# Redesigning a minibinder against a Pseudomonas type III secretion protein

The starting design was an 83-residue minibinder that laid its third helix along a largely helical target, a type III secretion protein from Pseudomonas. All structures and effects on binding described here were predicted by computer, and none was measured in a lab.

Target sequence: MPDTDSLTLRRLLSLKQRREQSLRAALSALARQESQLQDSIARSLQQRRQLWRQWRECCEVSQVLDHRALRDLKIELAQYHQQDHAMSERLEALHAEQQRIHGEQAQGQVQLRKLLVEQEKLNWLLE

Starting design: SVSAIYSEAVAALEAGADPEKTLKALQKQLKAAKKELKEAQESGKKTEREIVSLEAKEHPLELQVKYAEVYVEQDRQERERNS

Predicted starting complex, target first:
């Protein structure tokens, strides 16, 4: 019954081919998530640069201000700083998620390479 | 709070640090940050993320300089009223 051993190896190869398909699908899903994240990062960066531009345009201030105007300017500057900080925190969170996705992609690529080597070995045995 | 979001320089001004010394130190830091950003932009060799990182270093210094300028002017007006 030599064909029984060959049938067992062909079943194992088929299992590894299905695992390869699943892994490639997961890697494709990660690539789509990464692309969406890059878009989110780009939009958030654009919003932050717009905040910086608005501040520069609004804060062209004469050096001669009365005491009340100076107090109001200090409050306004504090509010701009708070808004910028919130955008910085948002961007840091997006970059942290990007690093997580990159790690998953790297792990998936390693697993894919190992799986392809295993399939090549099985093909050699089946010839 | 808003004051908790500020830099060490702003906290020092609120605690009574010399406004003119603080302003001069911040202006020096701002000049250095602007030079670094300009050189990176003109080189064409930096990624967008690297450029944004330099902008994010430079922009808070602009805010801190403006804040220190307010304290310098406020201190000047108080001295004039008391002389």
């Amino acid at each position: 019954m030599p064909d029984t051993d060959s049938l067992t190896l062909r079943r194992l190869l088929s299992l590894k081919q299905r695992r390869e398909q699943s892994l490639r699908a997961a890697l494709s899903a990660l690539a789509r998530q990464e692309s969406q994240l890059q878009d989110s990062i780009a939009r958030s960066l654009q919003q932050r640069r717009q905040l910086w531009r608005q501040w520069r345009e609004c804060c062209e201030v004469s050096q001669v201000l009365d005491h009340r105007a100076l107090r109001d300017l200090k409050i306004e500057l504090a509010q701009y700083h708070q808004q910028d900080h919130a955008m910085s925190e948002r961007l840091e969170a997006l970059h942290a998620e990007q690093q997580r996705i990159h790690g998953e992609q790297a792990q998936g690529q390693v697993q894919l390479r190992k799986l392809l080597v295993e399939q090549e070995k099985l093909n050699w045995l089946l010839e | 709070s808003v004051s908790a979001i500020y830099s060490e320089a702003v906290a020092a001004l609120e605690a009574g640090a010399d406004p003119e010394k603080t302003l001069k130190a911040l202006q020096k830091q701002l000049k250095a940050a602007k030079k670094e950003l300009k050189e990176a932009q003109e080189s064409g060799k930096k990624t967008e993320r690297e450029i944004v990182s330099l902008e994010a270093k430079e922009h808070p210094l602009e805010l801190q300089v403006k804040y220190a300028e307010v304290y310098v002017e406020q201190d000047r007006q108080e001295r004039e009223r008391n002389s």

Early in helix 3, the binder's E48 and E55 formed salt bridges with target R49, and its E58 and E62 with target R56. In the middle, binder H59 rested against target W52 and W55. Farther along, the binder's Y67, V70, Y71 and Q74 covered a patch formed by target L70, L73, K74 and L77. From helix 1, binder Y6 reached target H81.

Each design was made from the best one so far, called the template, and compared with it.

## E to Y at position 55

This substitution was expected to hurt badly. Binder E55 had paired with target R49 and leaned on target W52, but with tyrosine the complex could not be modelled reliably. A bulky, uncharged ring may fit poorly here, though there were no dependable contacts to confirm that.

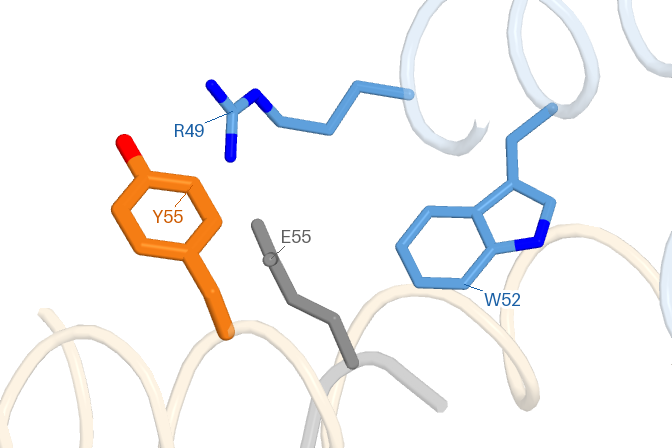
E to Y at position 55, with the old side chain gray, the new one orange, and target R49 and W52 blue. In every panel, a dashed line is a polar contact in that particular model; a bond that most other predictions lack is treated as absent in the text.

## K to V at position 66

Valine here was expected to hurt, and the template stayed. Both side chains touched target W55, while binder A56 lost its contact with target W52. Short, branched valine may suit this helix less well than lysine.

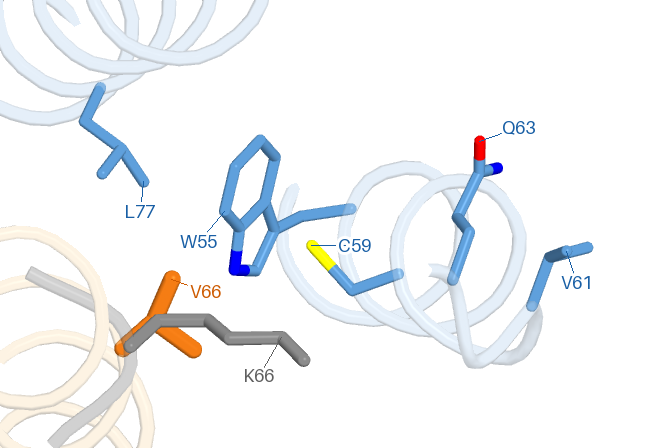
K to V at position 66, near target W55, C59 and L77.

## V to A at position 70

Alanine was expected to help, and this design became the template. Valine had sat against target L70 and L73, which alanine only grazed. Binder Y67 gained target L70, while binder Y71 lost target K74. The smaller residue may have let the helix settle differently, but the contacts offer no clear explanation.

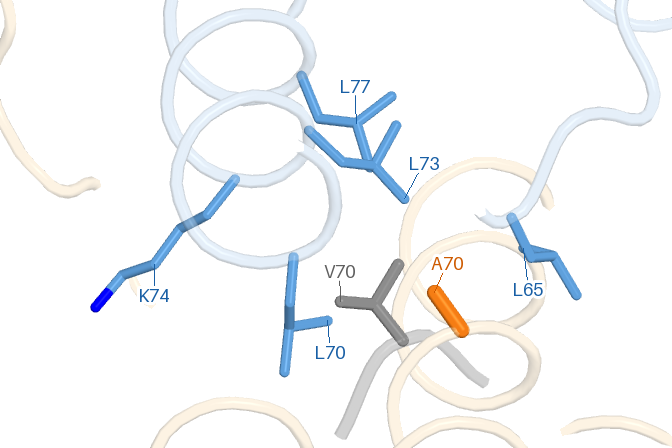
V to A at position 70, among target L65, L70, L73, K74 and L77.

## A to R at position 56

Arginine was expected to make little difference and was dropped. It touched target S88, where alanine had touched target W52. Helix 1 gained contacts, but binder V52 lost target L45, and binder E55 lost target R49 and W52. The gains and losses may have cancelled.

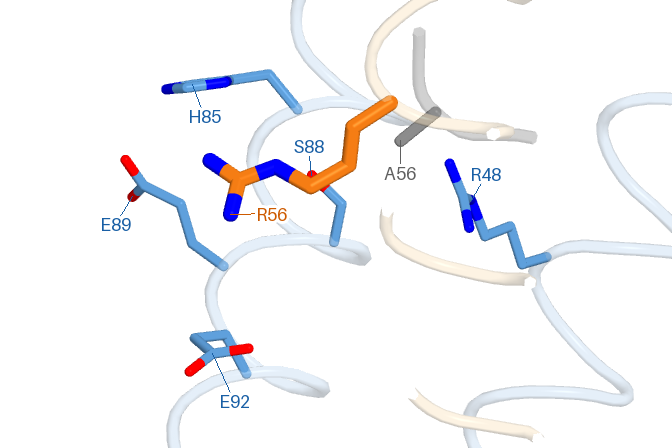
A to R at position 56, near target R48, H85 and S88, with the old binder overlaid on the new pose.

## E to D at position 14

The shorter acid was expected neither to help nor to hurt, so the template stood. This helix 1 residue stopped packing against target K74 but kept its salt bridge to it, and binder V10 picked up a contact with that lysine.

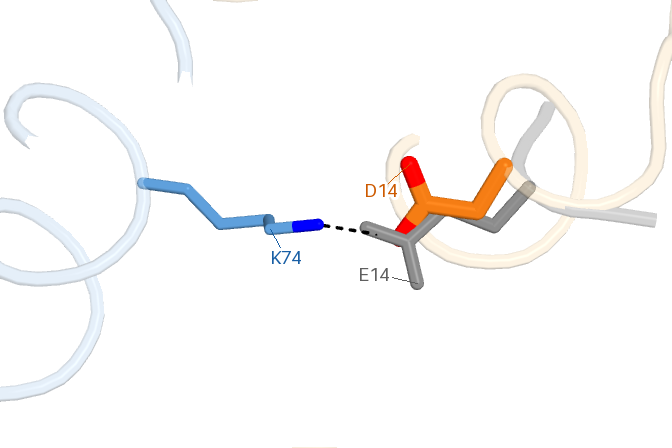
E to D at position 14, beside target K74.

## V to P at position 2

No real change was expected from proline, which was not kept. At the edge of the interface, valine had merely brushed target A78, and proline did the same to target H81.

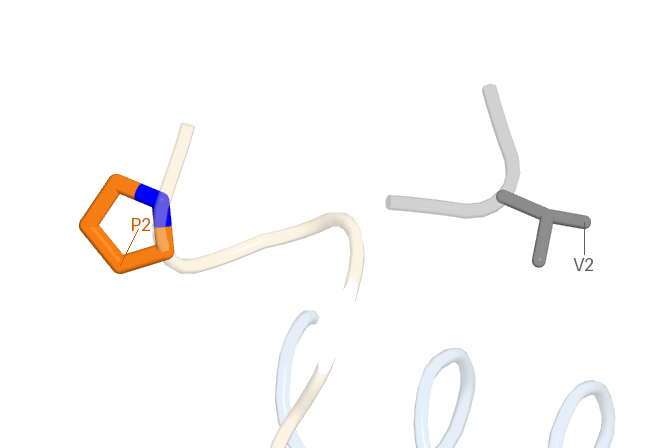
V to P at position 2, with the old binder overlaid on the new pose and no target residue close enough to draw.

## A to K at position 11

Lysine left predicted binding about level and was set aside. Neither residue made steady contact with the target. Contacts gained elsewhere, including a salt bridge from binder R49 to target E92, brought no evident benefit.

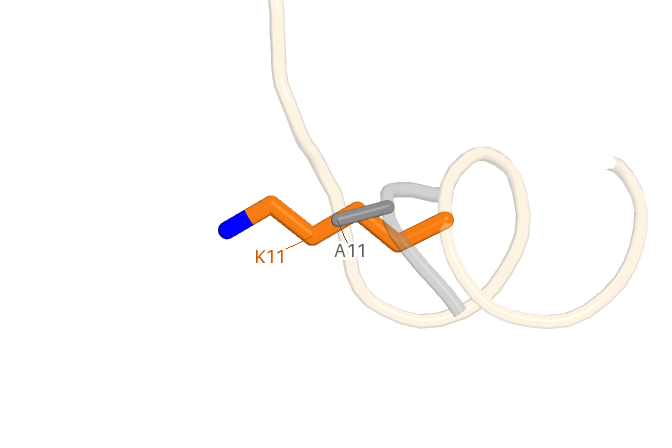
A to K at position 11, with no target residue in range.

## E to R at position 73

Reversing this charge was expected to have little effect, and the template remained. Both side chains lay against target L65, probably through their hydrocarbon stems, which would make the charged tip unimportant.

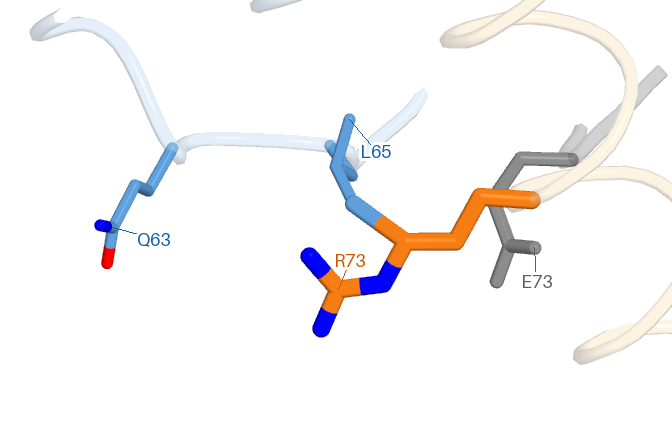
E to R at position 73, near target Q63 and L65.

## V to L at position 2, E to W at 14, K to I at 66 and Q to N at 74

Together these were expected to be neutral, and none was kept. Binder W14 gave up a salt bridge but spread across target H67, L70, R71 and K74, while binder N74 hydrogen-bonded to the backbone of target L65. Binder I66 kept target C59 but lost target W55 and L77, and binder L2 stayed peripheral. A benefit at one site could have masked a cost at another.

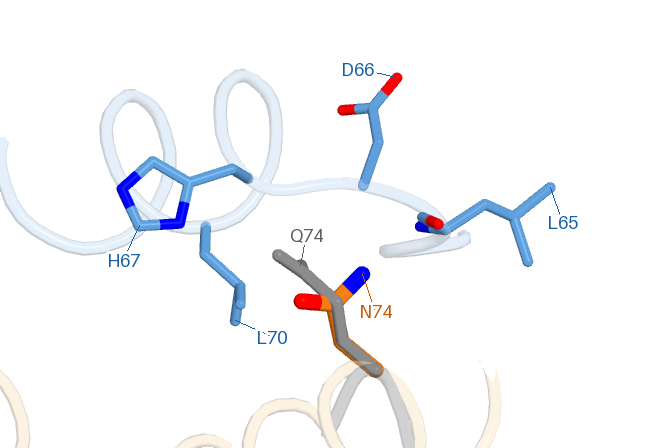
Q to N at position 74, near target L65, D66, H67 and L70, with the old binder overlaid on the new pose.

## H to F at position 59

Phenylalanine was expected to help and joined A70 in the template. It kept histidine's contacts with target W52, W55 and D84 and added target Y80, which binder L63 now reached too. A larger, less polar ring probably fills this aromatic patch better.

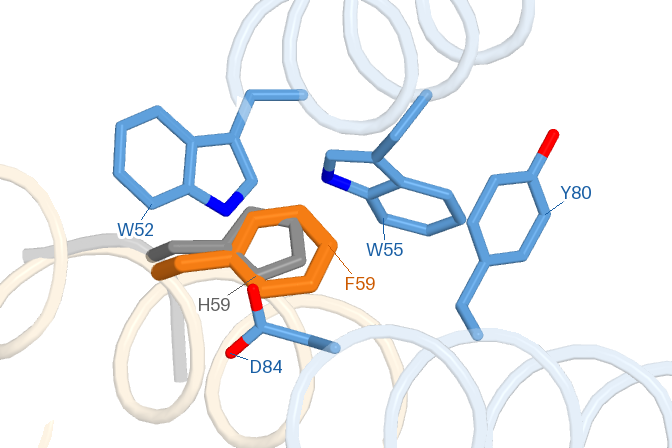
H to F at position 59, among target W52, W55, Y80 and D84.

## Y to T at position 71

Expected binding hardly moved with threonine, so the template held. Tyrosine had only skimmed target L70, whereas threonine's hydroxyl hydrogen-bonded to target K74. Nearby, binder K66, A70 and E73 gained contacts, while binder Y67 lost target L70.

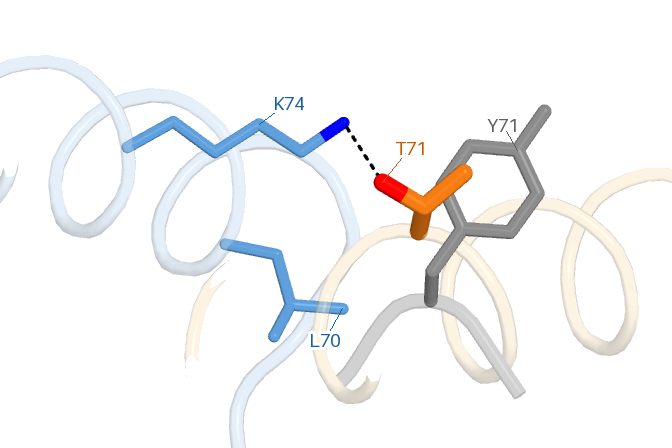
Y to T at position 71, beside target L70 and K74.

## E to D at position 8, K to F at 46, P to N at 60 and Y to T at 71

This combination was expected to help, and all four substitutions entered the template. Binder N60 hydrogen-bonded to target H81, where proline had made no steady contact, and binder T71 again bonded to target K74. Binder positions 8 and 46 had no lasting target contact before or after.

Since T71 alone had been neutral, the other substitutions probably mattered. N60 is a plausible contributor, as it also removed a helix-disrupting proline, but no design isolated it.

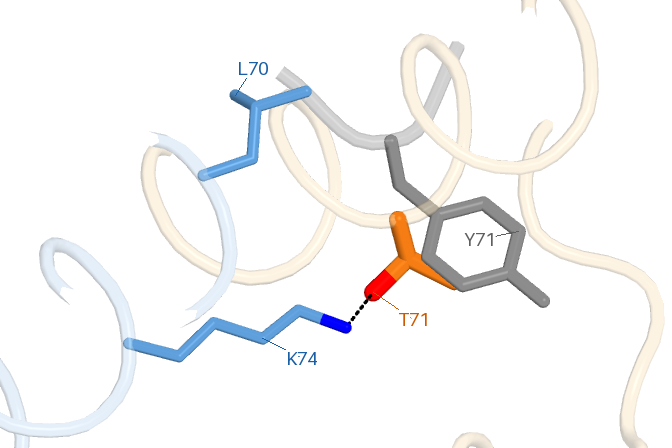
Y to T at position 71 in the combined design, with target L70 and K74.

## S to T at position 7

Little change was expected, and serine stayed. Threonine came just within reach of target H81, where serine had no steady partner, and binder E78 gained a contact with target H67.

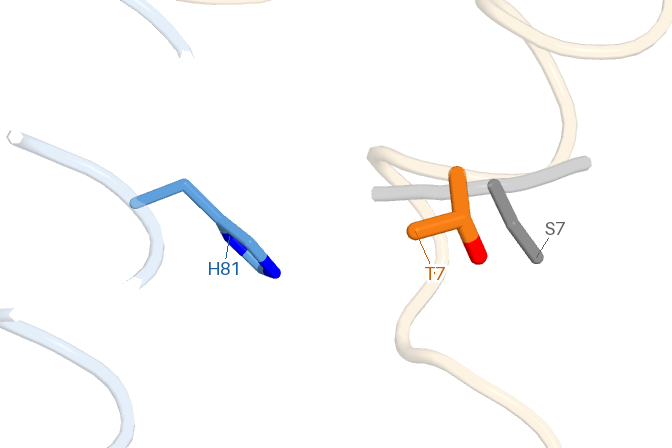
S to T at position 7, near target H81.

## I to T at position 5, E to D at 48, E to D at 62 and R to P at 81

The set was expected neither to help nor to hurt and was dropped. The shortened acids lost their salt bridges to target R49 and R56, though binder D62 hydrogen-bonded to target W55. Neither T5 nor P81 on the binder engaged the target. Binder E55 and E58 may have sufficed to pair with the two arginines.

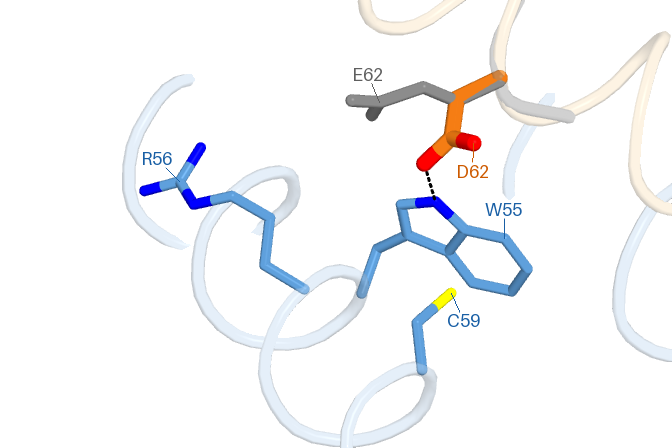
E to D at position 62, beside target W55, R56 and C59.

## N to R at position 82

Arginine brought no expected gain or loss, leaving the template as it was. Near the binder's end, neither side chain held on to the target.

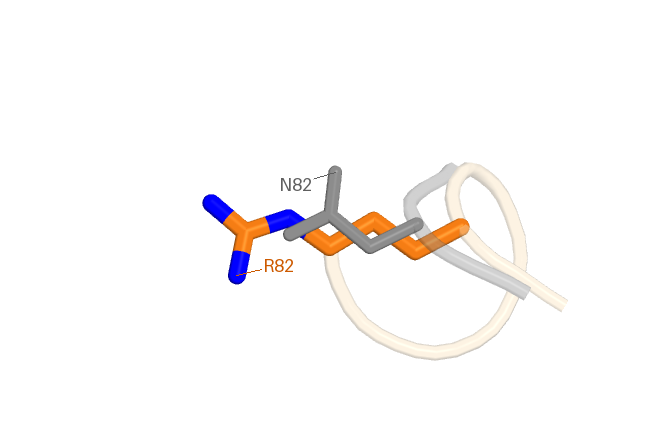
N to R at position 82, with no target residue near enough to show.

## S to D at position 1, V to P at 2, S to E at 7 and A to V at 70

Predicted binding was much the same, and these substitutions were not adopted. The first three made little or no target contact. Restored valine regained target L70 and L73, but binder K66, Q74 and Q77 each lost a contact, suggesting that bulk here trades against neighbouring interactions.

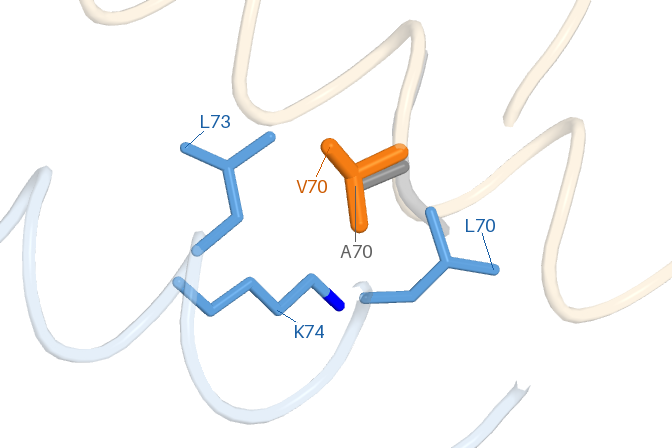
A to V at position 70, against target L70, L73 and K74.

## Q to E at position 74

Glutamate was expected to do about as well as glutamine, which stayed. A hydrogen bond to target K74 became a salt bridge, but contact with target H67 disappeared and binder Q77 lost target D66, perhaps offsetting the new charge pair.

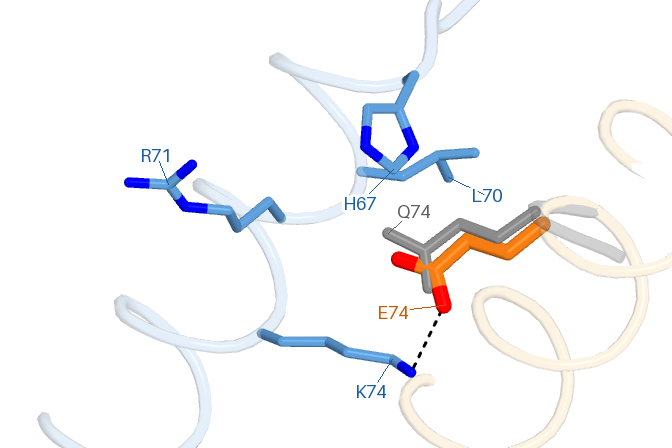
Q to E at position 74, among target H67, L70, R71 and K74.

## I to V at position 5, E to D at 48, I to Y at 51 and A to V at 70

The expected effect was negligible, and the template was retained. Binder V5 made no steady contact, and binder Y51 only grazed target R49, as isoleucine had. Binder V70 again met target L70 and L73 as its neighbours lost contacts, while salt bridges from binder positions 48 and 58 disappeared. The contacts do not explain why those losses cost so little.

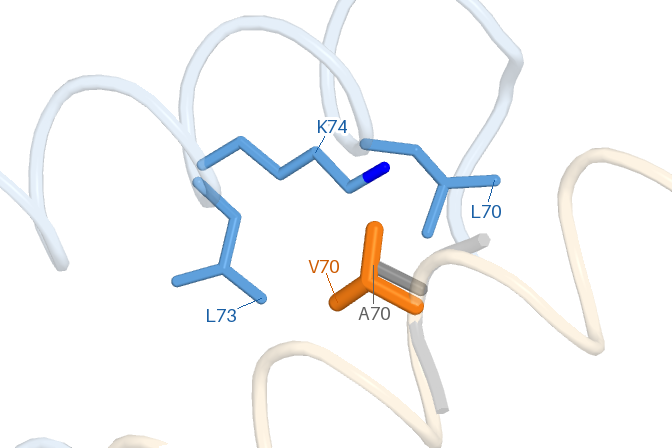
A to V at position 70, shown with target L70, L73 and K74.

## The best design

The best design combined V to A at position 70, H to F at 59, E to D at 8, K to F at 46, P to N at 60 and Y to T at 71. Together these were expected to help greatly relative to the start, and the interface was modelled with confidence.

Final design: SVSAIYSDAVAALEAGADPEKTLKALQKQLKAAKKELKEAQESGKFTEREIVSLEAKEFNLELQVKYAEATVEQDRQERERNS

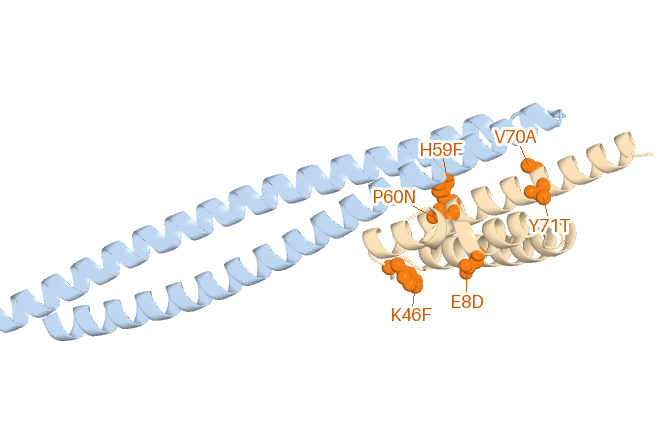
The final complex, with the target pale blue, the binder pale orange and the substituted side chains as orange spheres.

## What this target wants

The predictions favor a long helix with an acidic stretch, a hydrophobic middle and a more polar end. Binder glutamates 48, 55, 58 and 62 face target R49 and R56, although individual salt bridges appeared dispensable. Phenylalanine at 59 suits target W52, W55 and Y80, supported by binder L63, K66 and Y67.

Alanine was favored over valine at 70 when tested alone, though valine was tolerated in later combinations. Binder N60 hydrogen-bonds to target H81, and binder T71 and Q74 to target K74, but N60 and T71 showed a predicted benefit only within a group.

The predictions argue against tyrosine at 55 and valine at 66. Single substitutions on helix 1 or near the chain ends offered little, and an added contact did not reliably improve predicted binding.